This site poses a mixed chemical problem. Greasy helix faces sit right beside acidic and basic side chains, so a binder has to cover hydrophobic surface without leaving charges stranded or forcing bulky groups into tight spots. The target is an AB hydrolase-1 domain-containing protein from Bacteroidota, and the binder is a nanobody. Nobody has measured binding here: structures and effects alike are computed by a structure prediction model.

Target sequence: MKNLLITIAMSVLAYTSFASTTKSNKKMETIILVHGAWADVSSWDAVVPLLKAQGHEVIAINLTGHGKDQTPFAKITFQTYVDQVKAAIGSRNNVILVGHSFAGLIISQVAEEIPSQIKKLVYLAAALPIDGDSLLGLAGQDSNSHISGSLTVDKEHGAAIIAKEGVADILAADAPQQVQEYLAANIKPEPLAPLAEKVHLTEKNFGSVKKVYIYTINDHTISYIAQQRMVKAGKVEKVYTLQSSHTPFISMPDKLSDIIIAESK

Starting nanobody, the first parent sequence: EVQLVESGGGLVQTGDSLRLSCAASGSSGLILIMAWFRQAPGKQRELVARVGLGGSTKYADFAKVRFTISRDTAKQTVYLQMSSLRPEDTAVYYCAVAFFGEEYWGQGTQVTVSS

A model of the two together, with the target as the first chain:
């Protein structure tokens, strides 16, 4: 039975083999992690190993036009992101979708389109929409956000830009200084068009999917008050609270991962 | 592409100490977490410890009293200080990181503890 006990544990991310070879009745879950605006797949670098160590399959998405992907903004729509997440899910069922910030809209639309494949939506400091919401619409209602003081909308180039000087305060106020400096030096424009697009949600599909919200109390991007408003409007009953800025996957990845693990059971 | 180079392994006696080092190169960004794993003959690879940029640490139960993980972020180097070594600590020790959704591993360094 050597090959059936395969320890593909040649990597941190391959711990799923331990769970499957120990006669455990614990079910492996698929967890999809979707980063927000102005970010990339590296947002999850500290979280992915922690989730995989529990025996889960973990897929961290790098959205088109982000990170090392150089797709021109003109080719990117909100549906581009939705289709990308759906493609990563493939034929899987009982999937746990985790969306950070803007990705709350993405995972909501995915759940509308393939509700039977989604076990649970996990909203991390995220836009939690009702039908007809867009990110820009929700952001316009958040008078406590610090983002407007540093945000430029460049319609000519289809980009939304955060001034480097605002990055540490807005996105990463509780991150280590080295991370704050790195983010400020390396922040890239965000594709504008997907931020303006409205979701189309129904009670039958999106409304039927189980939802959990993780609050970030000291969040300067999406204020705690705005998060509470969206949770009330969306009637989400199960909530968690982190004493963090907008980016707990940097400042407290262990606490964040514990919540995701608890909700994957 | 990220490359990891371990050093500091060797043959020691029960009760001795060793300090493992692992230097990361070739990253075009920050490595948020660096980790040590070990694999004893005939056993599966297991986490020893990990350390984040902010200094947060997590240890496996067998390691939390006798081993200390630390990092030098400027050098992109992670260390494992191992004290009071026992024969059951004999293993290949691997350095690991995750970077932009990919995982990277060193070649491993052998630690052998004789009775």
């Amino acid at each position: 039975m050597k090959n059936l006990l395969i320890t593909i544990a040649m990597s941190v991310l391959a711990y799923t083999s331990f769970a499957s070879t120990t006669k455990s009745n614990k079910k492996m879950e698929t967890i999809i992690l979707v980063h927000g605006a102005w970010a990339d797949v590296s947002s999850w670098d500290a979280v992915v190993p922690l989730l995989k160590a529990q025996g889960h399959e973990v897929i961290a998405i790098n959205l088109t036009g982000h990170g090392k992907d150089q797709t021109p903004f003109a080719k990117i729509t909100f549906q581009t992101y939705v289709d990308q997440v759906k493609a990563a899910i493939g034929s899987r069922n009982n999937v746990i979708l985790v969306g950070h910030s803007f990705a709350g809209l993405i995972i909501s639309q995915v759940a509308e389109e393939i509700p039977s494949q989604i076990k649970k939506l996990v909203y991390l400091a995220a836009a939690l929409p009702i039908d007809g919401d867009s990110l820009l619409g929700l952001a316009g209602q958040d008078s406590n956000s610090h983002i407007s003081g540093s945000l430029t909308v460049d319609k000519e180039h289809g980009a939304a830009i955060i001034a480097k000087e605002g990055v540490a305060d807005i996105l990463a106020a509780d991150a280590p200084q080295q991370v704050q400096e790195y983010l400020a030096a390396n922040i890239k424009p965000e594709p504008l068009a997907p931020l303006a697009e409205k979701v189309h949600l129904t009670e039958k599909n999106f409304g039927s999917v189980k939802k959990v919200y993780i609050y970030t109390i000291n969040d300067h991007t999406i204020s705690y008050i705005a998060q509470q408003r969206m949770v009330k409007a969306g009637k989400v009953e199960k909530v968690y609270t982190l004493q963090s800025s907008h980016t707990p996957f940097i400042s407290m990845p262990d606490k964040l991962s514990d919540i995701i693990i608890a909700e994957s059971k | 592409e990220v490359q990891l180079v371990e050093s500091g392994g060797g043959l020691v006696q029960t009760g001795d100490s060793l300090r493992l080092s692992c230097a990361a190169s070739g990253s075009s960004g920050l490595i948020l977490i660096m980790a040590w794993f070990r694999q004893a003959p005939g056993k599966q690879r297991e986490l020893v410890a990990r350390v984040g940029l902010g200094g947060s640490t997590k240890y496996a139960d067998f390691a939390k009293v006798r081993f200390t993980i630390s990092r030098d972020t400027a050098k992109q180097t992670v260390y494992l200080q191992m004290s009071s070594l026992r024969p059951e600590d004999t293993a290949v020790y691997y350095c690991a990181v995750a970077f932009f959704g990919e995982e990277y591993w060193g070649q491993g360094t052998q630690v052998t503890v004789s009775s």

Numbering runs sequentially along each chain, so it won't match standard antibody schemes. In the starting model, the binder's Leu30 (CDR1) lies against the target's Val179 and Tyr182, and Ile33 (CDR1) against Ala46. Arg50 (CDR2) pairs with Asp254, while the CDR3 residues Ala98, Phe100 and Gly101 gather around Asp45.

### Candidate 1: Phe99Gln, Phe100Tyr, Glu103Asp

All three mutations are in CDR3. Phe99 grazes the target's Asp45 and Lys68; Phe100 rests on Asp40, Val41, Ser42 and Lys68; Glu103 lightly touches Lys52. The candidate is inferior by the score, so the parent sequence stays. Tyr100 keeps its predecessor's contacts, and Asp103 even gains a salt bridge with Lys52 and a hydrogen bond to the backbone of Leu5. Gln99 loses touch with Lys68 and the pose shifts, but the contacts don't really explain the result.

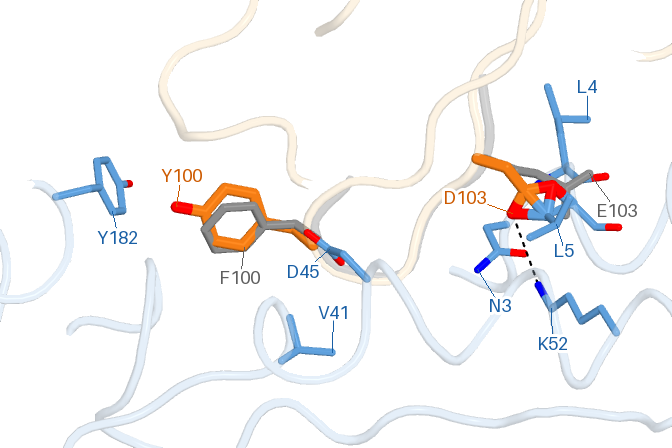
Phe100Tyr and Glu103Asp, with old side chains in gray, new ones in orange and the target's Val41, Asp45 and Lys52 among the residues in blue. The close-ups each come from a single predicted structure, whose polar contacts are dashed; the text follows the consensus of the predictions, so the two can differ.

### Candidate 2: Phe99Trp, Gly101Ser

Phe99 makes only light contact with Asp45 and Lys68, and Gly101 offers a backbone hydrogen bond to Asp45. This pair is predicted to impair binding, and the parent sequence is kept. Trp99 still only skims the same two residues, while Ser101 keeps the hydrogen bond and adds contact with Val41. The pose moves; perhaps the added bulk fits poorly, though the two mutations can't be separated.

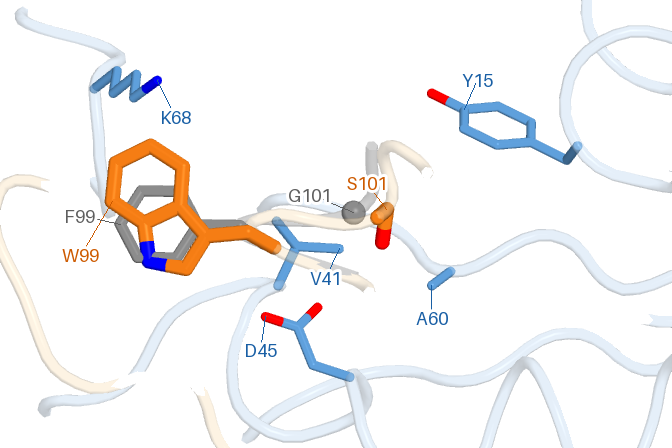
Phe99Trp and Gly101Ser near the target's Val41, Asp45 and Lys68.

### Candidate 3: Leu30Asn

Leu30, in CDR1, nestles against the target's Val179 and Tyr182. Changing it to asparagine scores far below the parent sequence, which remains in place. The model no longer places residue 30 reliably. A polar amide is probably a poor replacement for a greasy side chain facing valine and tyrosine.

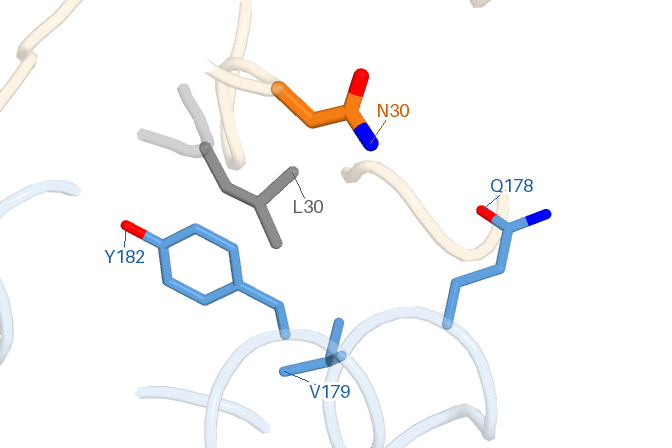
Leu30Asn beside the target's Gln178, Val179 and Tyr182.

### Candidate 4: Ala96Gly

Ala96 sits in CDR3 without a steady contact to the target. The mutation is predicted to be harmless, scoring about level with the parent sequence, which is retained. Gly96 makes no steady contact either, so although the pose shifts, little at this position seems to be at stake.

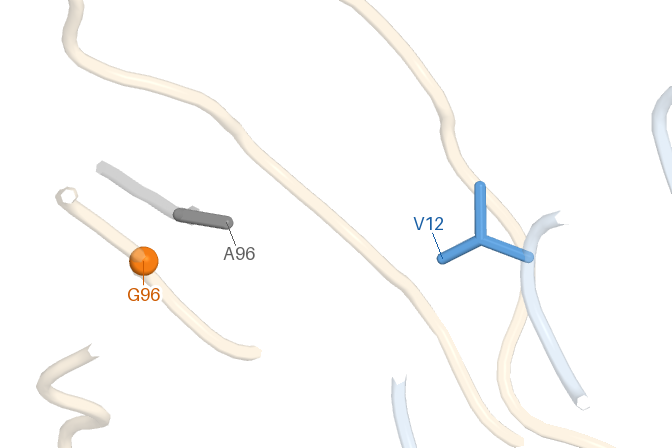
Ala96Gly near the target's Val12.

### Candidate 5: Leu30Asn, Phe100Tyr

Here Leu30, against Val179 and Tyr182, changes together with Phe100, which covers Asp40, Val41, Ser42 and Lys68 and hydrogen-bonds to Asp45 through its backbone. The pair is computed to be strongly unfavorable, and the parent sequence stands. Neither new residue is placed with confidence. Leu30Asn alone gives a similarly large loss, so it may account for this one; the part played by Tyr100 remains unknown.

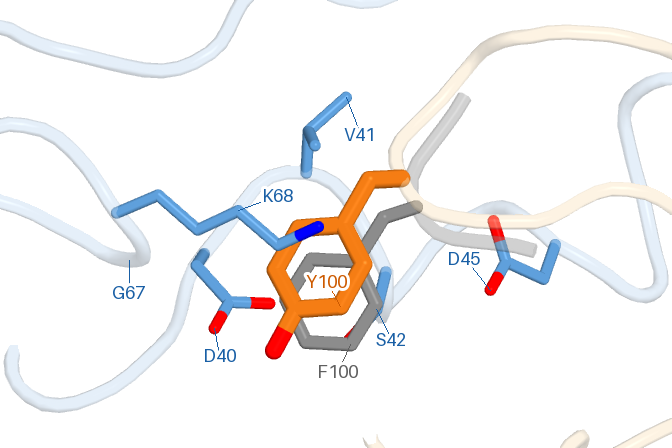
Phe100Tyr near the target's Val41, Ser42, Asp45 and Lys68.

### Candidate 6: Leu30Tyr

This mutation replaces Leu30, again from its place on Val179 and Tyr182, with a larger aromatic residue. It is inferior by the score, and the parent sequence is unchanged. Tyr30 touches the same two residues, and Leu53 gains contact with Val179, but the pose shifts and Ala98 comes away from Asp45. The extra size is a likely culprit.

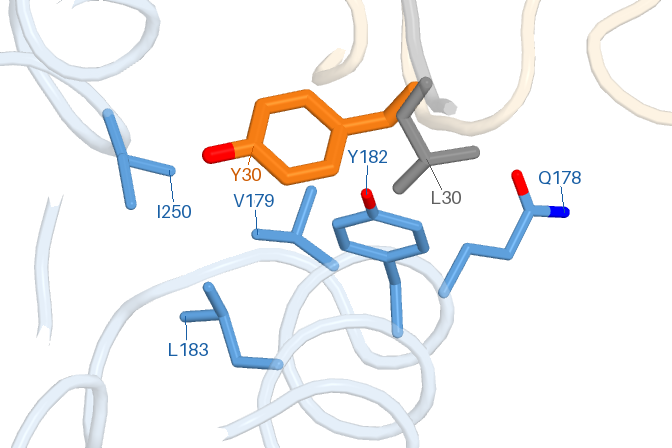
Leu30Tyr with the target's Val179, Tyr182 and Ile250.

### Candidate 7: Ala98Lys, Glu103Tyr

Both sites are in CDR3: Ala98 sits against the target's Asp45, and Glu103 brushes Lys52. Together these mutations are predicted to be very harmful, so the parent sequence carries on. Neither side chain gets a trustworthy position. Lysine could in principle attract Asp45, so charge alone doesn't explain the loss; a long chain replacing a small one may not fit. The pair leaves the blame unassigned.

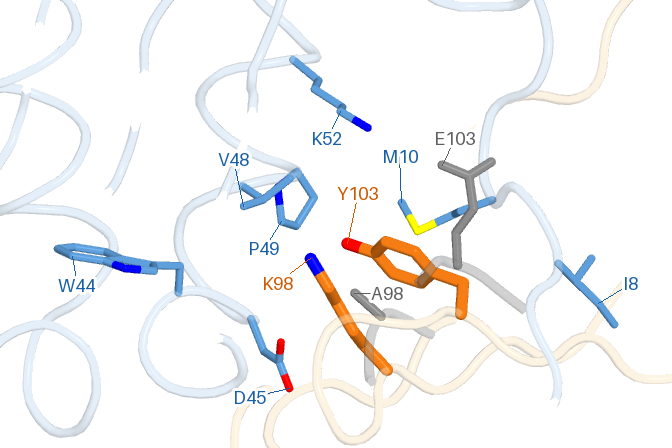
Ala98Lys and Glu103Tyr near the target's Asp45, Pro49 and Lys52.

### Candidate 8: Leu32Phe, Ile33Asp, Phe99Ile

In CDR1, Leu32 skims Ser42, Asp45, Ala46 and Val179, while Ile33 rests on Ala46. In CDR3, Phe99 grazes Asp45 and Lys68. The trio scores below the parent sequence, which is kept. Phe32 now settles on Val179, and the shifted pose lets Lys58 pair with Asp258. Asp33 still meets Ala46, but a charge against a nonpolar methyl group is a plausible cost, though not an isolated one.

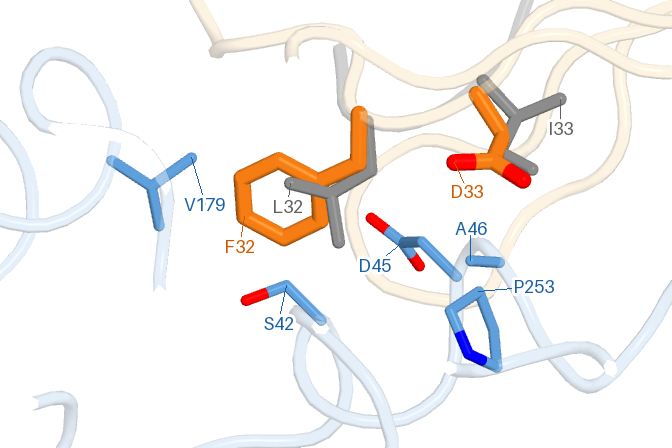
Leu32Phe and Ile33Asp near the target's Asp45, Ala46 and Val179.

### Candidate 9: Ile33Thr, Ala98Lys, Phe99Leu

Ile33 contacts Ala46, Ala98 contacts Asp45, and Phe99 lightly touches Asp45 and Lys68. Changing all three is predicted to impair binding severely, and the parent sequence holds. The model finds no dependable position for any of them. Ala98Lys also features in candidate 7, another large loss, which makes it a suspect but not a proven cause.

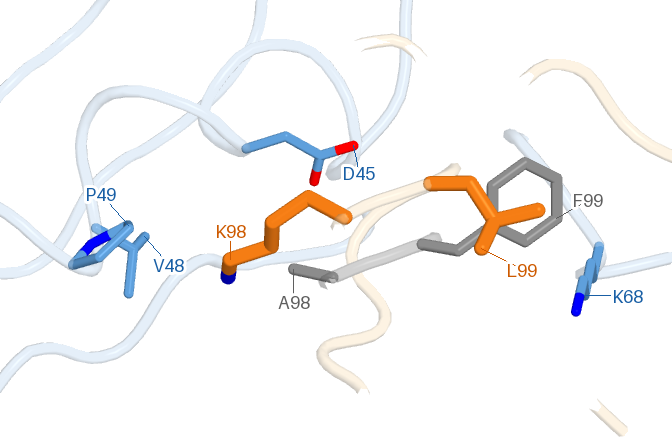
Ala98Lys and Phe99Leu near the target's Asp45, Pro49 and Lys68.

### Candidate 10: Gly54Ala, Lys58Arg

Both mutations fall in CDR2, where Gly54 just reaches the target's Pro176 and Lys58 just reaches Asp254. The pair is predicted to improve binding and becomes the new parent sequence. Ala54 now rests on Pro176 and Ser251. Arg58 forms salt bridges with Asp254 and Asp258, a good match of opposite charges, and Arg50 hydrogen-bonds to the backbone of Ala46. Which mutation matters more is unresolved.

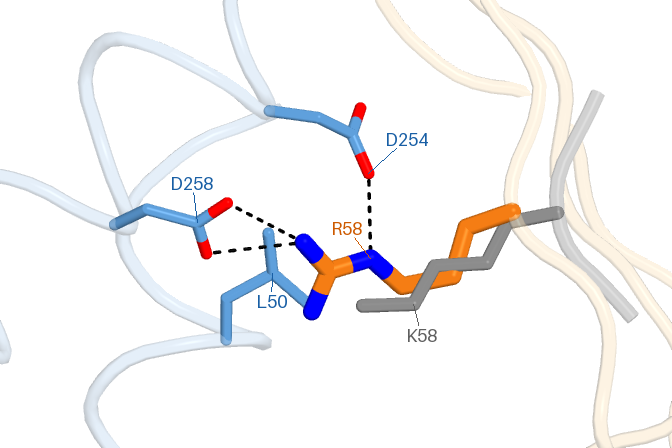
Lys58Arg with the target's Leu50, Asp254 and Asp258.

### Candidate 11: Gly52Phe

Gly52, also in CDR2, has no steady contact with the target. Giving it a large aromatic side chain is computed to be favorable, so Phe52 joins the parent sequence. It covers Ala46, Leu50, Pro253 and Asp254. Arg50 loses its salt bridge with Asp254, yet Ala35 and Ala96 gain contact with Phe18. The new hydrophobic contact probably outweighs the lost polar ones.

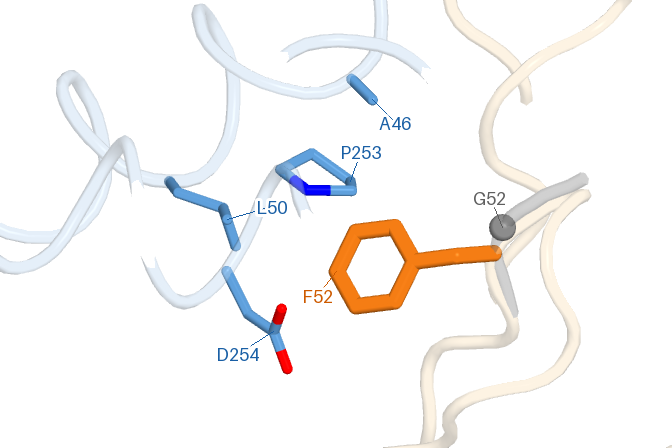
Gly52Phe among the target's Ala46, Leu50, Pro253 and Asp254.

### Candidate 12: Ser28Asp

Ser28, in CDR1, makes a backbone hydrogen bond to the target's Tyr182. By the score, the mutation is neither superior nor inferior, and the parent sequence keeps its serine. Asp28 retains that hydrogen bond and adds a salt bridge with Lys68. Being solvent-exposed could make such a pairing worth little, but the contacts alone don't settle it.

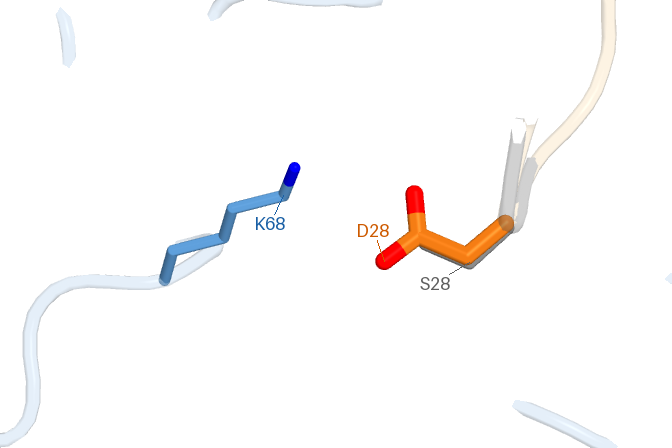
Ser28Asp facing the target's Lys68.

### Candidate 13: Ser28Asp, Arg58Lys

Ser28 has the same backbone hydrogen bond to Tyr182, while Arg58 has held no steady contact since Phe52 arrived. This combination scores above the parent sequence and replaces it. Asp28 again pairs with Lys68, and Lys58 is as unattached as the arginine was. Since Ser28Asp alone changes nothing, the gain appears to need Arg58Lys, alone or in combination; the contacts don't show why.

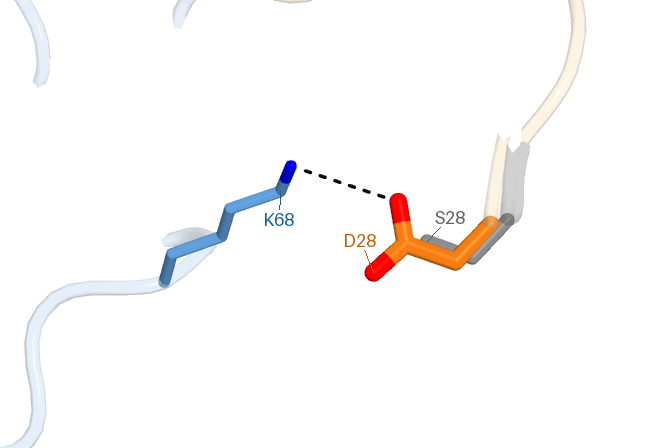
Ser28Asp facing the target's Lys68, in the candidate that also carries Arg58Lys.

### Candidate 14: Asp28Ser, Gly29Asp, Leu30Gly

Three neighbors in CDR1 change. Asp28 pairs with Lys68, Gly29 brushes Tyr182, and Leu30 covers Val179 and Tyr182. The result is predicted to be severely harmful, and the parent sequence remains. None of the three is placed reliably. Glycine has no side chain to cover Val179, which fits the losses seen with other Leu30 replacements, although Gly29Asp could contribute.

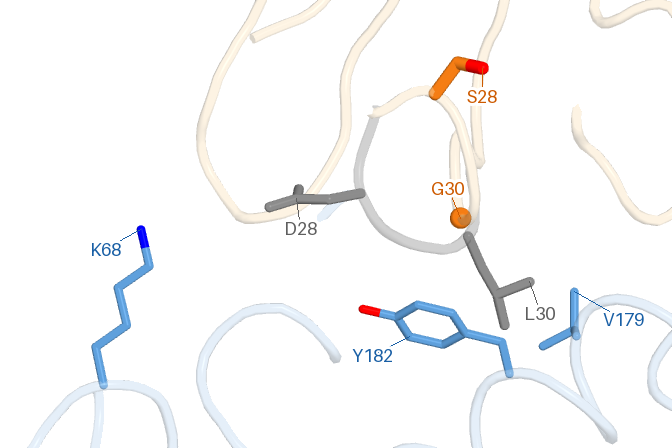
Asp28Ser and Leu30Gly near the target's Lys68, Val179 and Tyr182.

### Candidate 15: Leu53Val, Phe99Arg, Gly101Ala

Leu53 (CDR2) sits on Val179, Phe99 grazes Asp45 and Lys68, and Gly101 hydrogen-bonds to Asp45 through its backbone. The trio is superior by the score and becomes the parent sequence. Val53 keeps its contact, Ala101 keeps its hydrogen bond, and Arg99 gains a salt bridge with Asp45. That charge match is the clearest new feature, but the credit can't be divided.

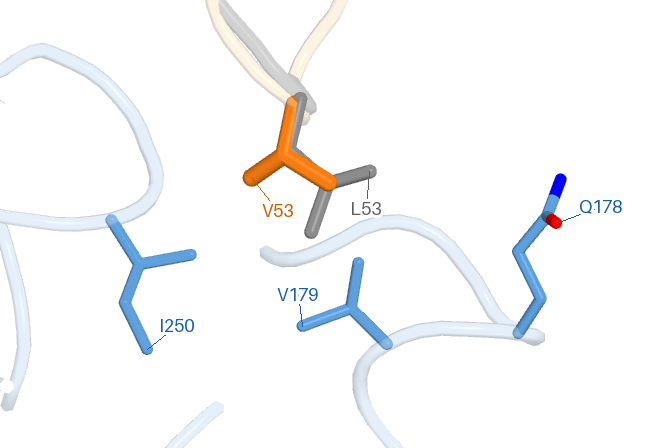
Leu53Val near the target's Gln178, Val179 and Ile250.

### The best design

Candidate 15 is the overall best, scoring far above the starting nanobody. It differs from the start by Ser28Asp, Gly52Phe, Leu53Val, Gly54Ala, Phe99Arg and Gly101Ala; position 58 is back to its original lysine.

Final sequence: EVQLVESGGGLVQTGDSLRLSCAASGSDGLILIMAWFRQAPGKQRELVARVFVAGSTKYADFAKVRFTISRDTAKQTVYLQMSSLRPEDTAVYYCAVARFAEEYWGQGTQVTVSS

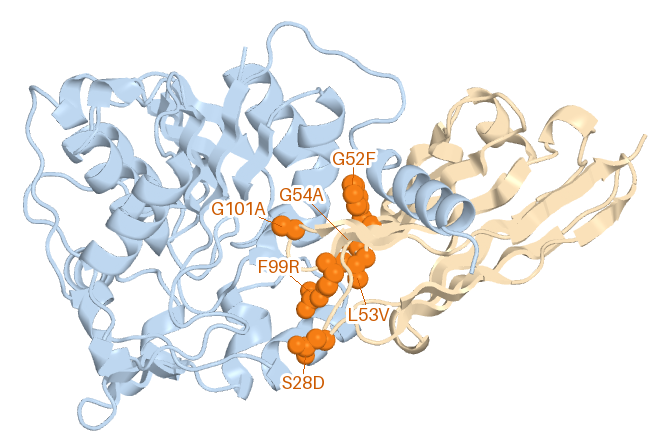
The whole final complex, with the target in pale blue, the binder in pale orange and the side chains that differ from the start as orange spheres.

### What this target wants from a binder

The predictions favor a medium-sized, greasy residue at position 30, against Val179 and Tyr182. Leucine outscores asparagine and tyrosine in single swaps, and glycine appears only in a losing group. They also favor a large aromatic at 52, over Ala46, Leu50 and Pro253, the clearest single gain. Small nonpolar residues suit 53 and 54, though their gains came in company.

Around Asp45, the predictions favor a small residue at 98, and lysine there is best avoided: it appears in two large losses, never alone. Arginine at 99 looks promising for its charge, whereas glutamine, tryptophan, isoleucine and leucine occur only in losing groups. Keep Phe100, since tyrosine is untested alone, and keep the backbone hydrogen bonds from 100 and 101.

Isoleucine at 33 is the safer choice against Ala46, as aspartate and threonine both sit in losing groups. Aspartate at 28 can pair with Lys68, but isn't predicted to help by itself. At 58, a salt bridge is no guide on its own: arginine arrives with one gain and leaves with another. Overall, the predictions favor greasy cover on the helices first, then charges placed opposite their partners.